# A nanobody against a DUF1844 domain-containing protein from Acidobacteriota

Target: MNPAVPEASLTALMHLLAEQALMALGVPHPMMKDAPPANPAVARFYVDLLEVLKAKTEGARGAEESRQLEDLLYGLRMRVMDLKPAAGVPVDPKP

Starting nanobody (both chains are numbered sequentially): EVQLVESGGGLVQAGGSLRLSCVASGIDIRYDIMAWYRQPPGNERDWVATIFPEIISYADSVKGRFTVSRDNAKNTLYLQMNSLEPEDTATYYCWDDPSDIWGQGTLVTVSS

Modelled complex:
């Protein structure tokens, strides 16, 4: 049975940083009553922190840790690339 | 063509369970931020849960009752809904980022 508190690990650290990036991208999170507007500078900062972590841990990561980090960065880079100054553009499509 | 297609909705008694599916085509969802939202009749669309590779977050109202998972081989996102309440009645939508594509929705009706 896994413990109620996750083990401290590189994966746990990567997830904490990615969660901060997600919140800065405006992704809803239970710690925030209302999703704030996306903040590109803050989102980029957390992506940059993950890039630093990647660089500083080069050669010291297991294969699974490396895969997880690459998956997170790939998705976050794609989302951050779309954070253009889009004020005034309708972003409310209806199903 | 990029599409998300939800299925698995229906009529269920309170306390029951349903599993919703969201099948993606035209994109590979493995690395995307994906989410479930729901729109109760006559109300605004509410966030339910988000998944980003293996990071999952839930709205407080569903935590402990709903579970999100992703099957990368089938390019499918799932929402397992247990202990359903009448307040869970809504049309459920999946959403993909960065494509900003929504499915057409699947109706869940929970009767008391």

Every structure and outcome here is a computed prediction, not a laboratory measurement.

## Mutant 1

Q: Binder Pro53, in CDR2, touches target Asp71 and Leu72. Is Pro53→His predicted to bind more strongly than the starting design, more weakly, or similarly?

A: Similarly, so the start remains the current lead. Histidine keeps both contacts and hydrogen-bonds to Asp71's backbone, without evident benefit.

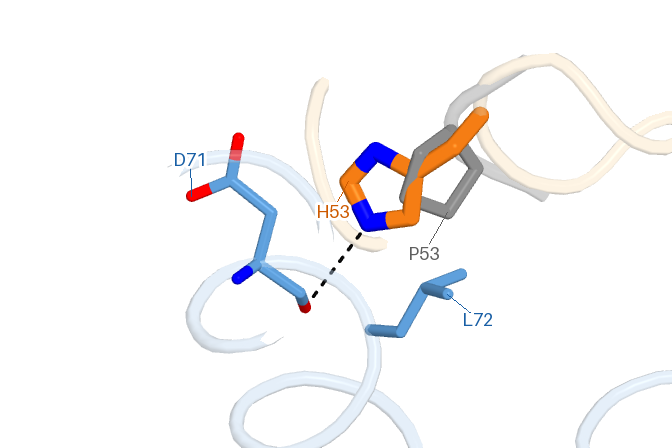
Pro53→His beside target Asp71 and Leu72, with the old side chain gray, the new one orange and target residues blue. The close-ups each come from a single predicted structure, whose polar contacts are dashed; the discussion ignores those that don't recur across predictions.

## Mutant 2

Q: Binder Asp97, in CDR3, forms a salt bridge with target Arg79. Would Asp97→Trp be expected to bind better or worse than the current lead?

A: About the same; the lead stays. Tryptophan lies against target Arg79 and Leu83, perhaps offsetting the lost charge pair.

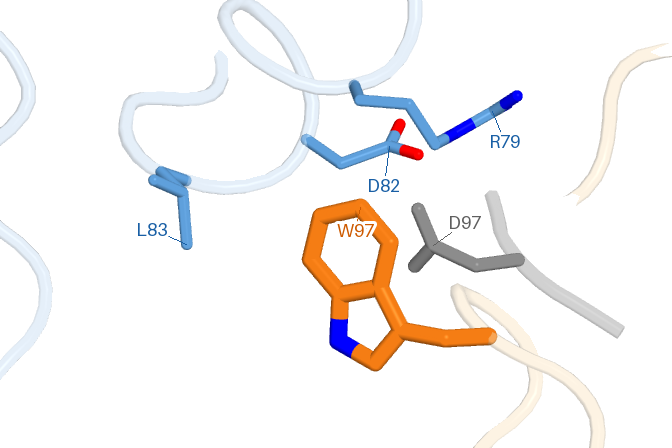
Asp97→Trp with target Arg79, Asp82 and Leu83.

## Mutant 3

Q: Binder Tyr31 (CDR1) meets target Asp71 and Tyr74; binder Ile55 (CDR2) meets His15 and Glu19. Does Tyr31→Leu with Ile55→Leu at least match the current lead's predicted binding?

A: No, it falls short. No reliable complex emerges, and either change could be responsible.

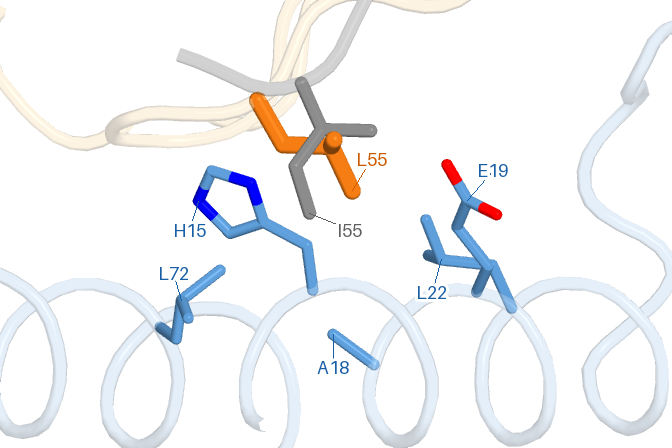
Ile55→Leu with target His15, Glu19 and Leu22.

## Mutant 4

Q: Binder Phe52, in CDR2, rests on target Leu22, Leu72, Gly75 and Leu76. Does Phe52→Ala affect predicted binding?

A: It seems to: binding weakens, and the binder's placement becomes uncertain. Alanine is probably too small to cover this hydrophobic patch.

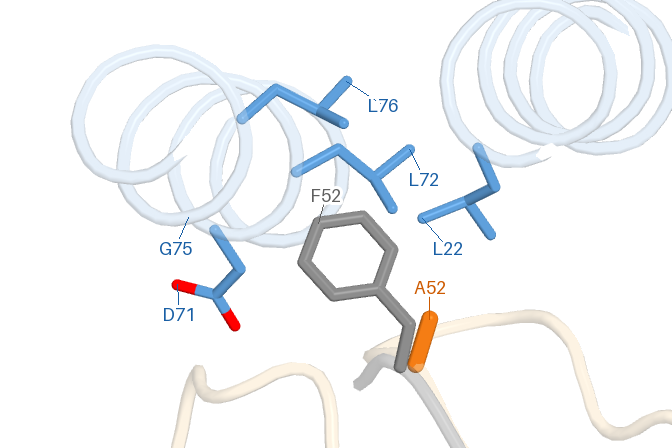
Phe52→Ala, overlaid on the earlier pose, with target Leu22, Leu72 and Leu76.

## Mutant 5

Q: Binder Ser57, in CDR2, only grazes target His29 and Pro30. Does Ser57→Phe impair predicted binding?

A: No, it improves binding and becomes the current lead. The ring reaches target Glu19, Leu22 and His29, likely burying surface that serine leaves open.

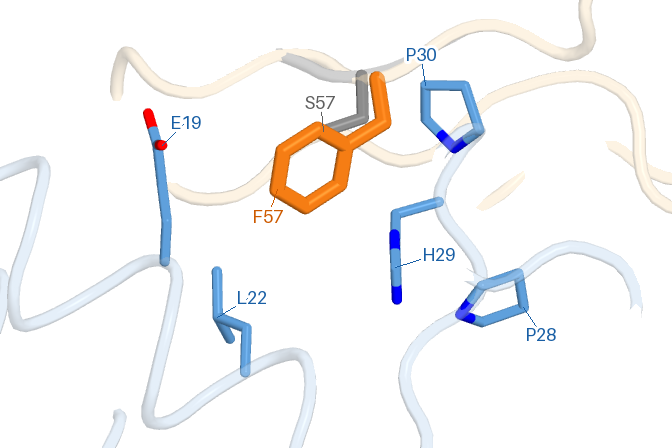
Ser57→Phe with target Glu19, Leu22 and His29.

## Mutant 6

Q: Binder Tyr31 touches target Asp71 and Tyr74, while Pro98 in CDR3 has no lasting partner. Is Tyr31→His with Pro98→Arg a stronger, weaker or unchanged predicted binder?

A: Much stronger, and both changes enter the current lead. His31 keeps tyrosine's contacts and hydrogen-bonds to Asp71, Arg98 meets target Met78, and binder Trp47 gains target Met32. Any of these might help.

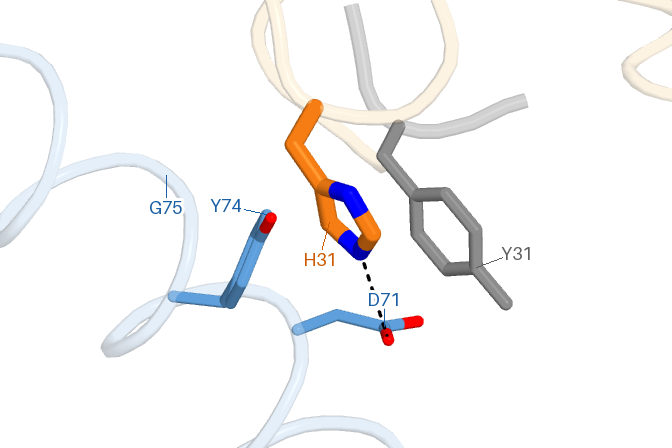
Tyr31→His with target Asp71 and Tyr74.

## Mutant 7

Q: Binder Ile55 now nestles among target His15, Ala18, Glu19, Leu22 and Leu72. Would Ile55→His be expected to bind better or worse than the current lead?

A: Far worse, with no dependable binding geometry. A flat, polar ring probably fits this largely nonpolar niche poorly.

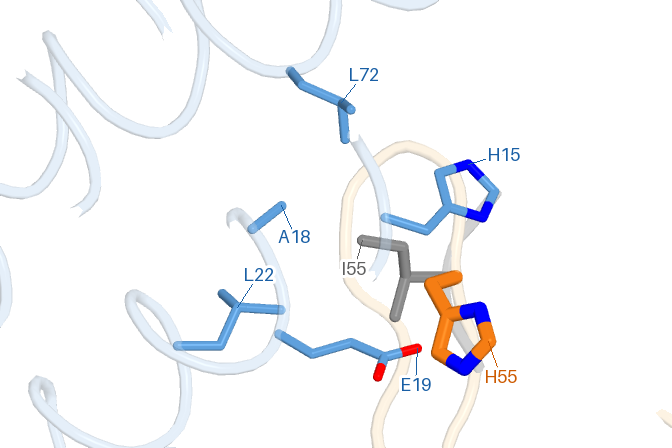
Ile55→His, overlaid on the earlier pose, with target His15, Ala18 and Leu22.

## Mutant 8

Q: Binder Ile55 fills that niche, and Arg98 touches target Met78. Does Ile55→Val with Arg98→Asp at least equal the current lead's predicted binding?

A: No, it falls far short. Valine retains only target His15 and Leu22, while Asp98 meets Arg79 but lies near negatively charged Asp82. Lost packing and repulsion may both contribute.

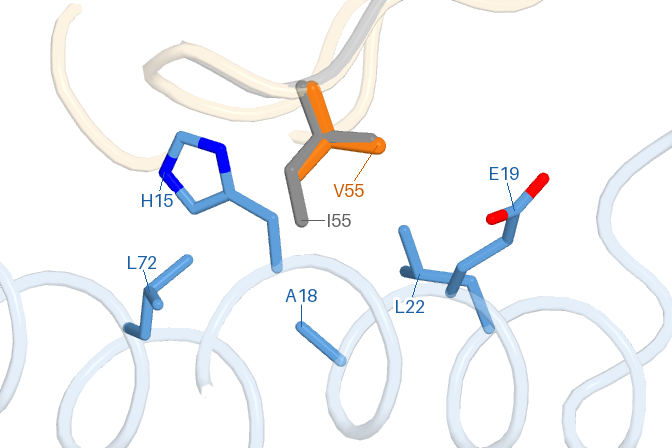
Ile55→Val with target His15, Ala18 and Leu22.

## Mutant 9

Q: Binder His31 hydrogen-bonds to target Asp71, and Phe57 contacts Glu19, Leu22, His29 and Pro30. Does His31→Tyr with Phe57→Tyr affect predicted binding?

A: It appears to weaken it. Tyr31 lacks the hydrogen bond and Tyr57 loses Leu22; either loss could matter.

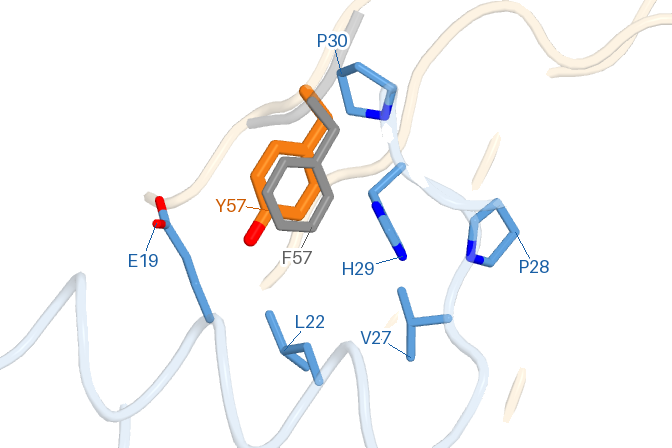
Phe57→Tyr with target Glu19, Leu22, His29 and Pro30.

## Mutant 10

Q: Binder Arg98 lies against target Met78. Does Arg98→Ser impair predicted binding?

A: No, binding is left intact, and the lead keeps arginine. Serine finds no stable partner, so the Met78 contact looks dispensable. That hints at His31 behind mutant 6's gain, though removing proline might also count.

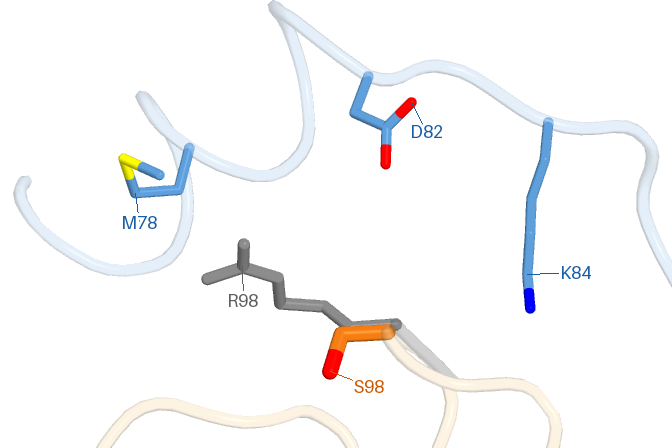
Arg98→Ser with target Met78 and Asp82.

## Mutant 11

Q: Binder Ile55 touches target His15, Ala18, Glu19, Leu22 and Leu72. Is Ile55→Leu alone predicted to be stronger, weaker or unchanged?

A: Weaker. Leucine keeps only His15 and Ala18. It matches isoleucine in size but branches differently, so shape seems to matter.

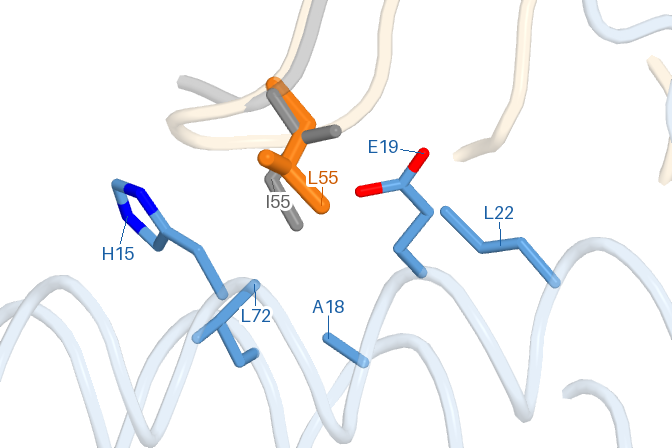
Ile55→Leu with target His15, Ala18, Leu22 and Leu72.

## Mutant 12

Q: Binder Phe57 spans target Glu19, Leu22, His29 and Pro30. Would Phe57→Leu be expected to bind better or worse than the current lead?

A: Worse. Leucine misses Leu22 and Pro30, and binder Thr50 loses its hydrogen bond to target Pro28's backbone. A broad ring probably bridges helix and loop better.

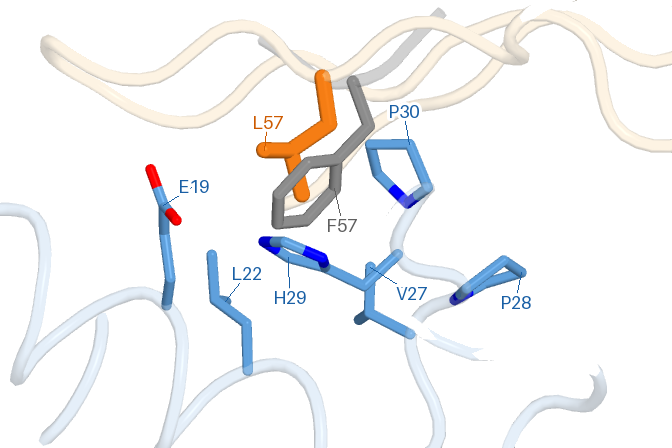
Phe57→Leu with target Leu22, His29 and Pro30.

## Mutant 13

Q: Binder Pro53 now touches only target Asp71. Does Pro53→His at least match the current lead's predicted binding?

A: Yes, it surpasses it and becomes the current lead. Histidine hydrogen-bonds to Asp71's backbone and adds Leu72, although binder His31 loses its own bond to Asp71. The same change was neutral in mutant 1, so its value apparently depends on the surrounding residues.

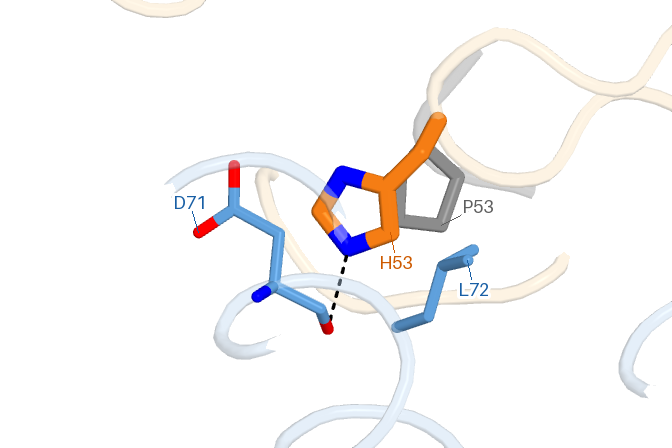
Pro53→His with target Asp71 and Leu72.

## Mutant 14

Q: Binder Thr50, in CDR2, hydrogen-bonds to target Pro28's backbone; Ile55 contacts His15, Ala18, Glu19 and Leu22. Does Thr50→Trp with Ile55→Lys affect predicted binding?

A: It seems to weaken it greatly. Trp50 keeps the bond and adds target Leu22 and Pro30, but Lys55 retains only Glu19, and binder Trp47 loses target Pro28 and His29. Crowding and a poorly filled niche are both plausible causes.

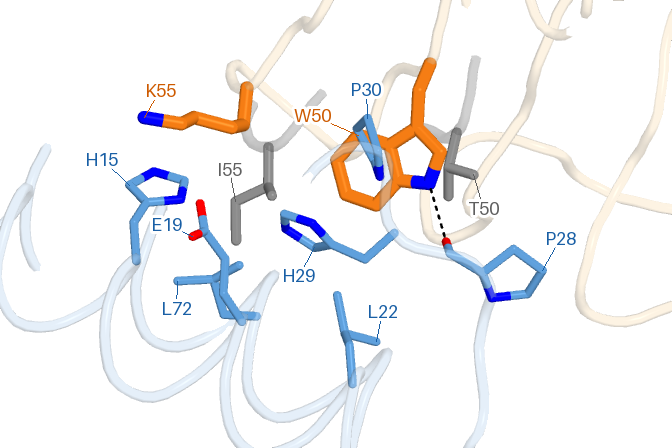
Thr50→Trp and Ile55→Lys with target Glu19, Leu22, Pro28 and Pro30.

## Mutant 15

Q: Binder Phe52 covers the leucine patch, and Asp100 in CDR3 touches target Lys94. Does Phe52→Val with Asp100→Pro impair predicted binding?

A: Yes, severely. Valine keeps phenylalanine's partners, but Pro100 loses Lys94 and the binder shifts, parting Trp47 from target Pro28 and His29. A smaller side chain at 52 or a stiffer CDR3 could be responsible.

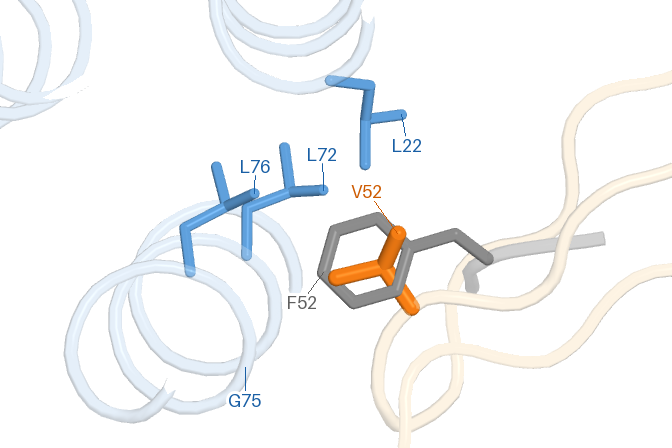
Phe52→Val with target Leu22, Leu72, Gly75 and Leu76.

## Mutant 16

Q: Binder Ile55 occupies its niche, while Tyr58 in CDR2 just brushes target Pro30. Is Ile55→Arg with Tyr58→Glu predicted to be stronger, weaker or unchanged?

A: Much weaker. Arg55 forms a salt bridge with target Glu19 but loses Ala18 and Leu22; Glu58 stays peripheral. The charge pair probably cannot replace nonpolar packing, though Glu58 may contribute.

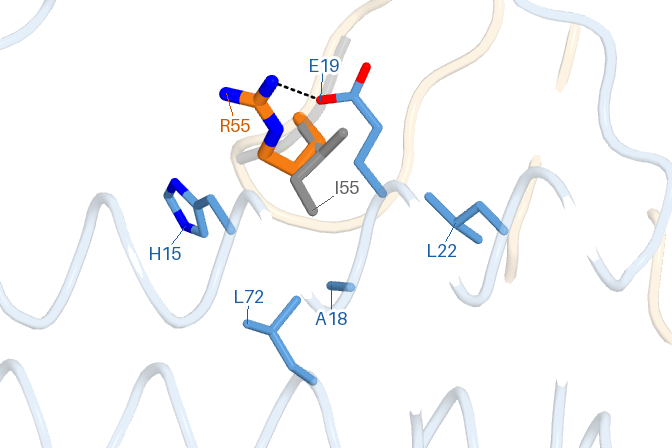
Ile55→Arg with target Ala18, Glu19 and Leu22.

## Mutant 17

Q: Binder Phe52 sits on the leucine patch, and Asp97 pairs with target Arg79. Would Phe52→Asp with Asp97→Gly be expected to bind better or worse than the current lead?

A: Far worse, with no trustworthy placement. Burying a charge among leucines is likely costly, and glycine also removes the salt bridge.

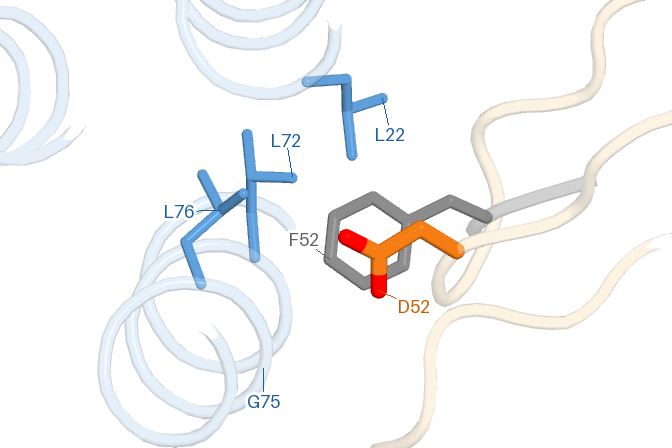
Phe52→Asp with target Leu22, Leu72 and Leu76.

## Mutant 18

Q: Binder Ile33, in CDR1, contacts target Leu22 and Val27. Does Ile33→Leu at least equal the current lead's predicted binding?

A: No, it falls short. Leucine keeps only Val27, and binder Asp97 loses packing against target Arg79. Isoleucine's branching probably fits better.

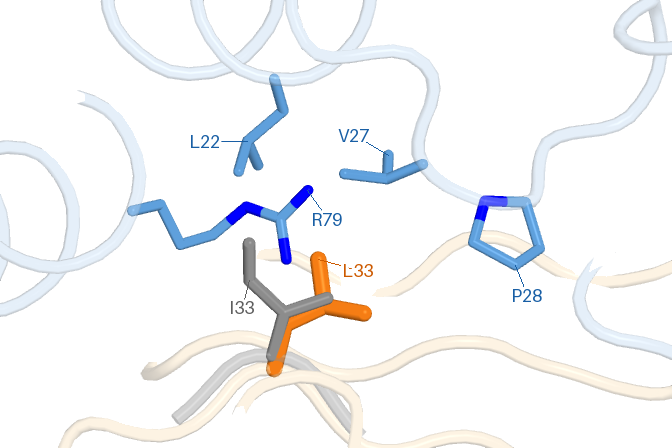
Ile33→Leu with target Leu22, Val27 and Arg79.

## The final design

Mutant 13 is the best overall, carrying Tyr31→His, Pro53→His, Ser57→Phe and Pro98→Arg. It has a confidently modelled interface and is predicted to bind far better than the start.

Final sequence: EVQLVESGGGLVQAGGSLRLSCVASGIDIRHDIMAWYRQPPGNERDWVATIFHEIIFYADSVKGRFTVSRDNAKNTLYLQMNSLEPEDTATYYCWDDRSDIWGQGTLVTVSS

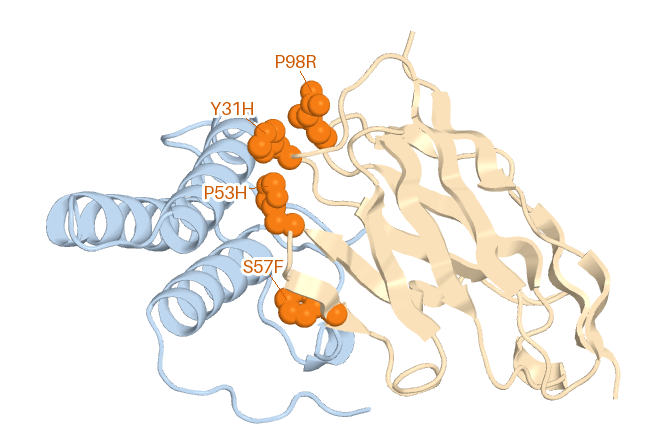
The final complex, target pale blue and binder pale orange, with side chains that differ from the start as orange spheres.

## What this target wants

The predictions favor close-fitting hydrophobic side chains around target Leu22: binder Phe52 over the leucine patch, Ile55 beside Ala18, Ile33 against Val27, and Phe57 bridging to His29 and Pro30. Binder Trp47 and Thr50 hold the loop at target Pro28.

Near target Asp71, they favor histidine at binder 53 in the improved background, and probably at 31. CDR3 looks more tolerant, accepting tryptophan at 97 and serine at 98.

They argue against shrinking binder 52, swapping leucine into 33, 55 or 57, and placing polar or charged side chains at 52 or 55, even when a salt bridge forms.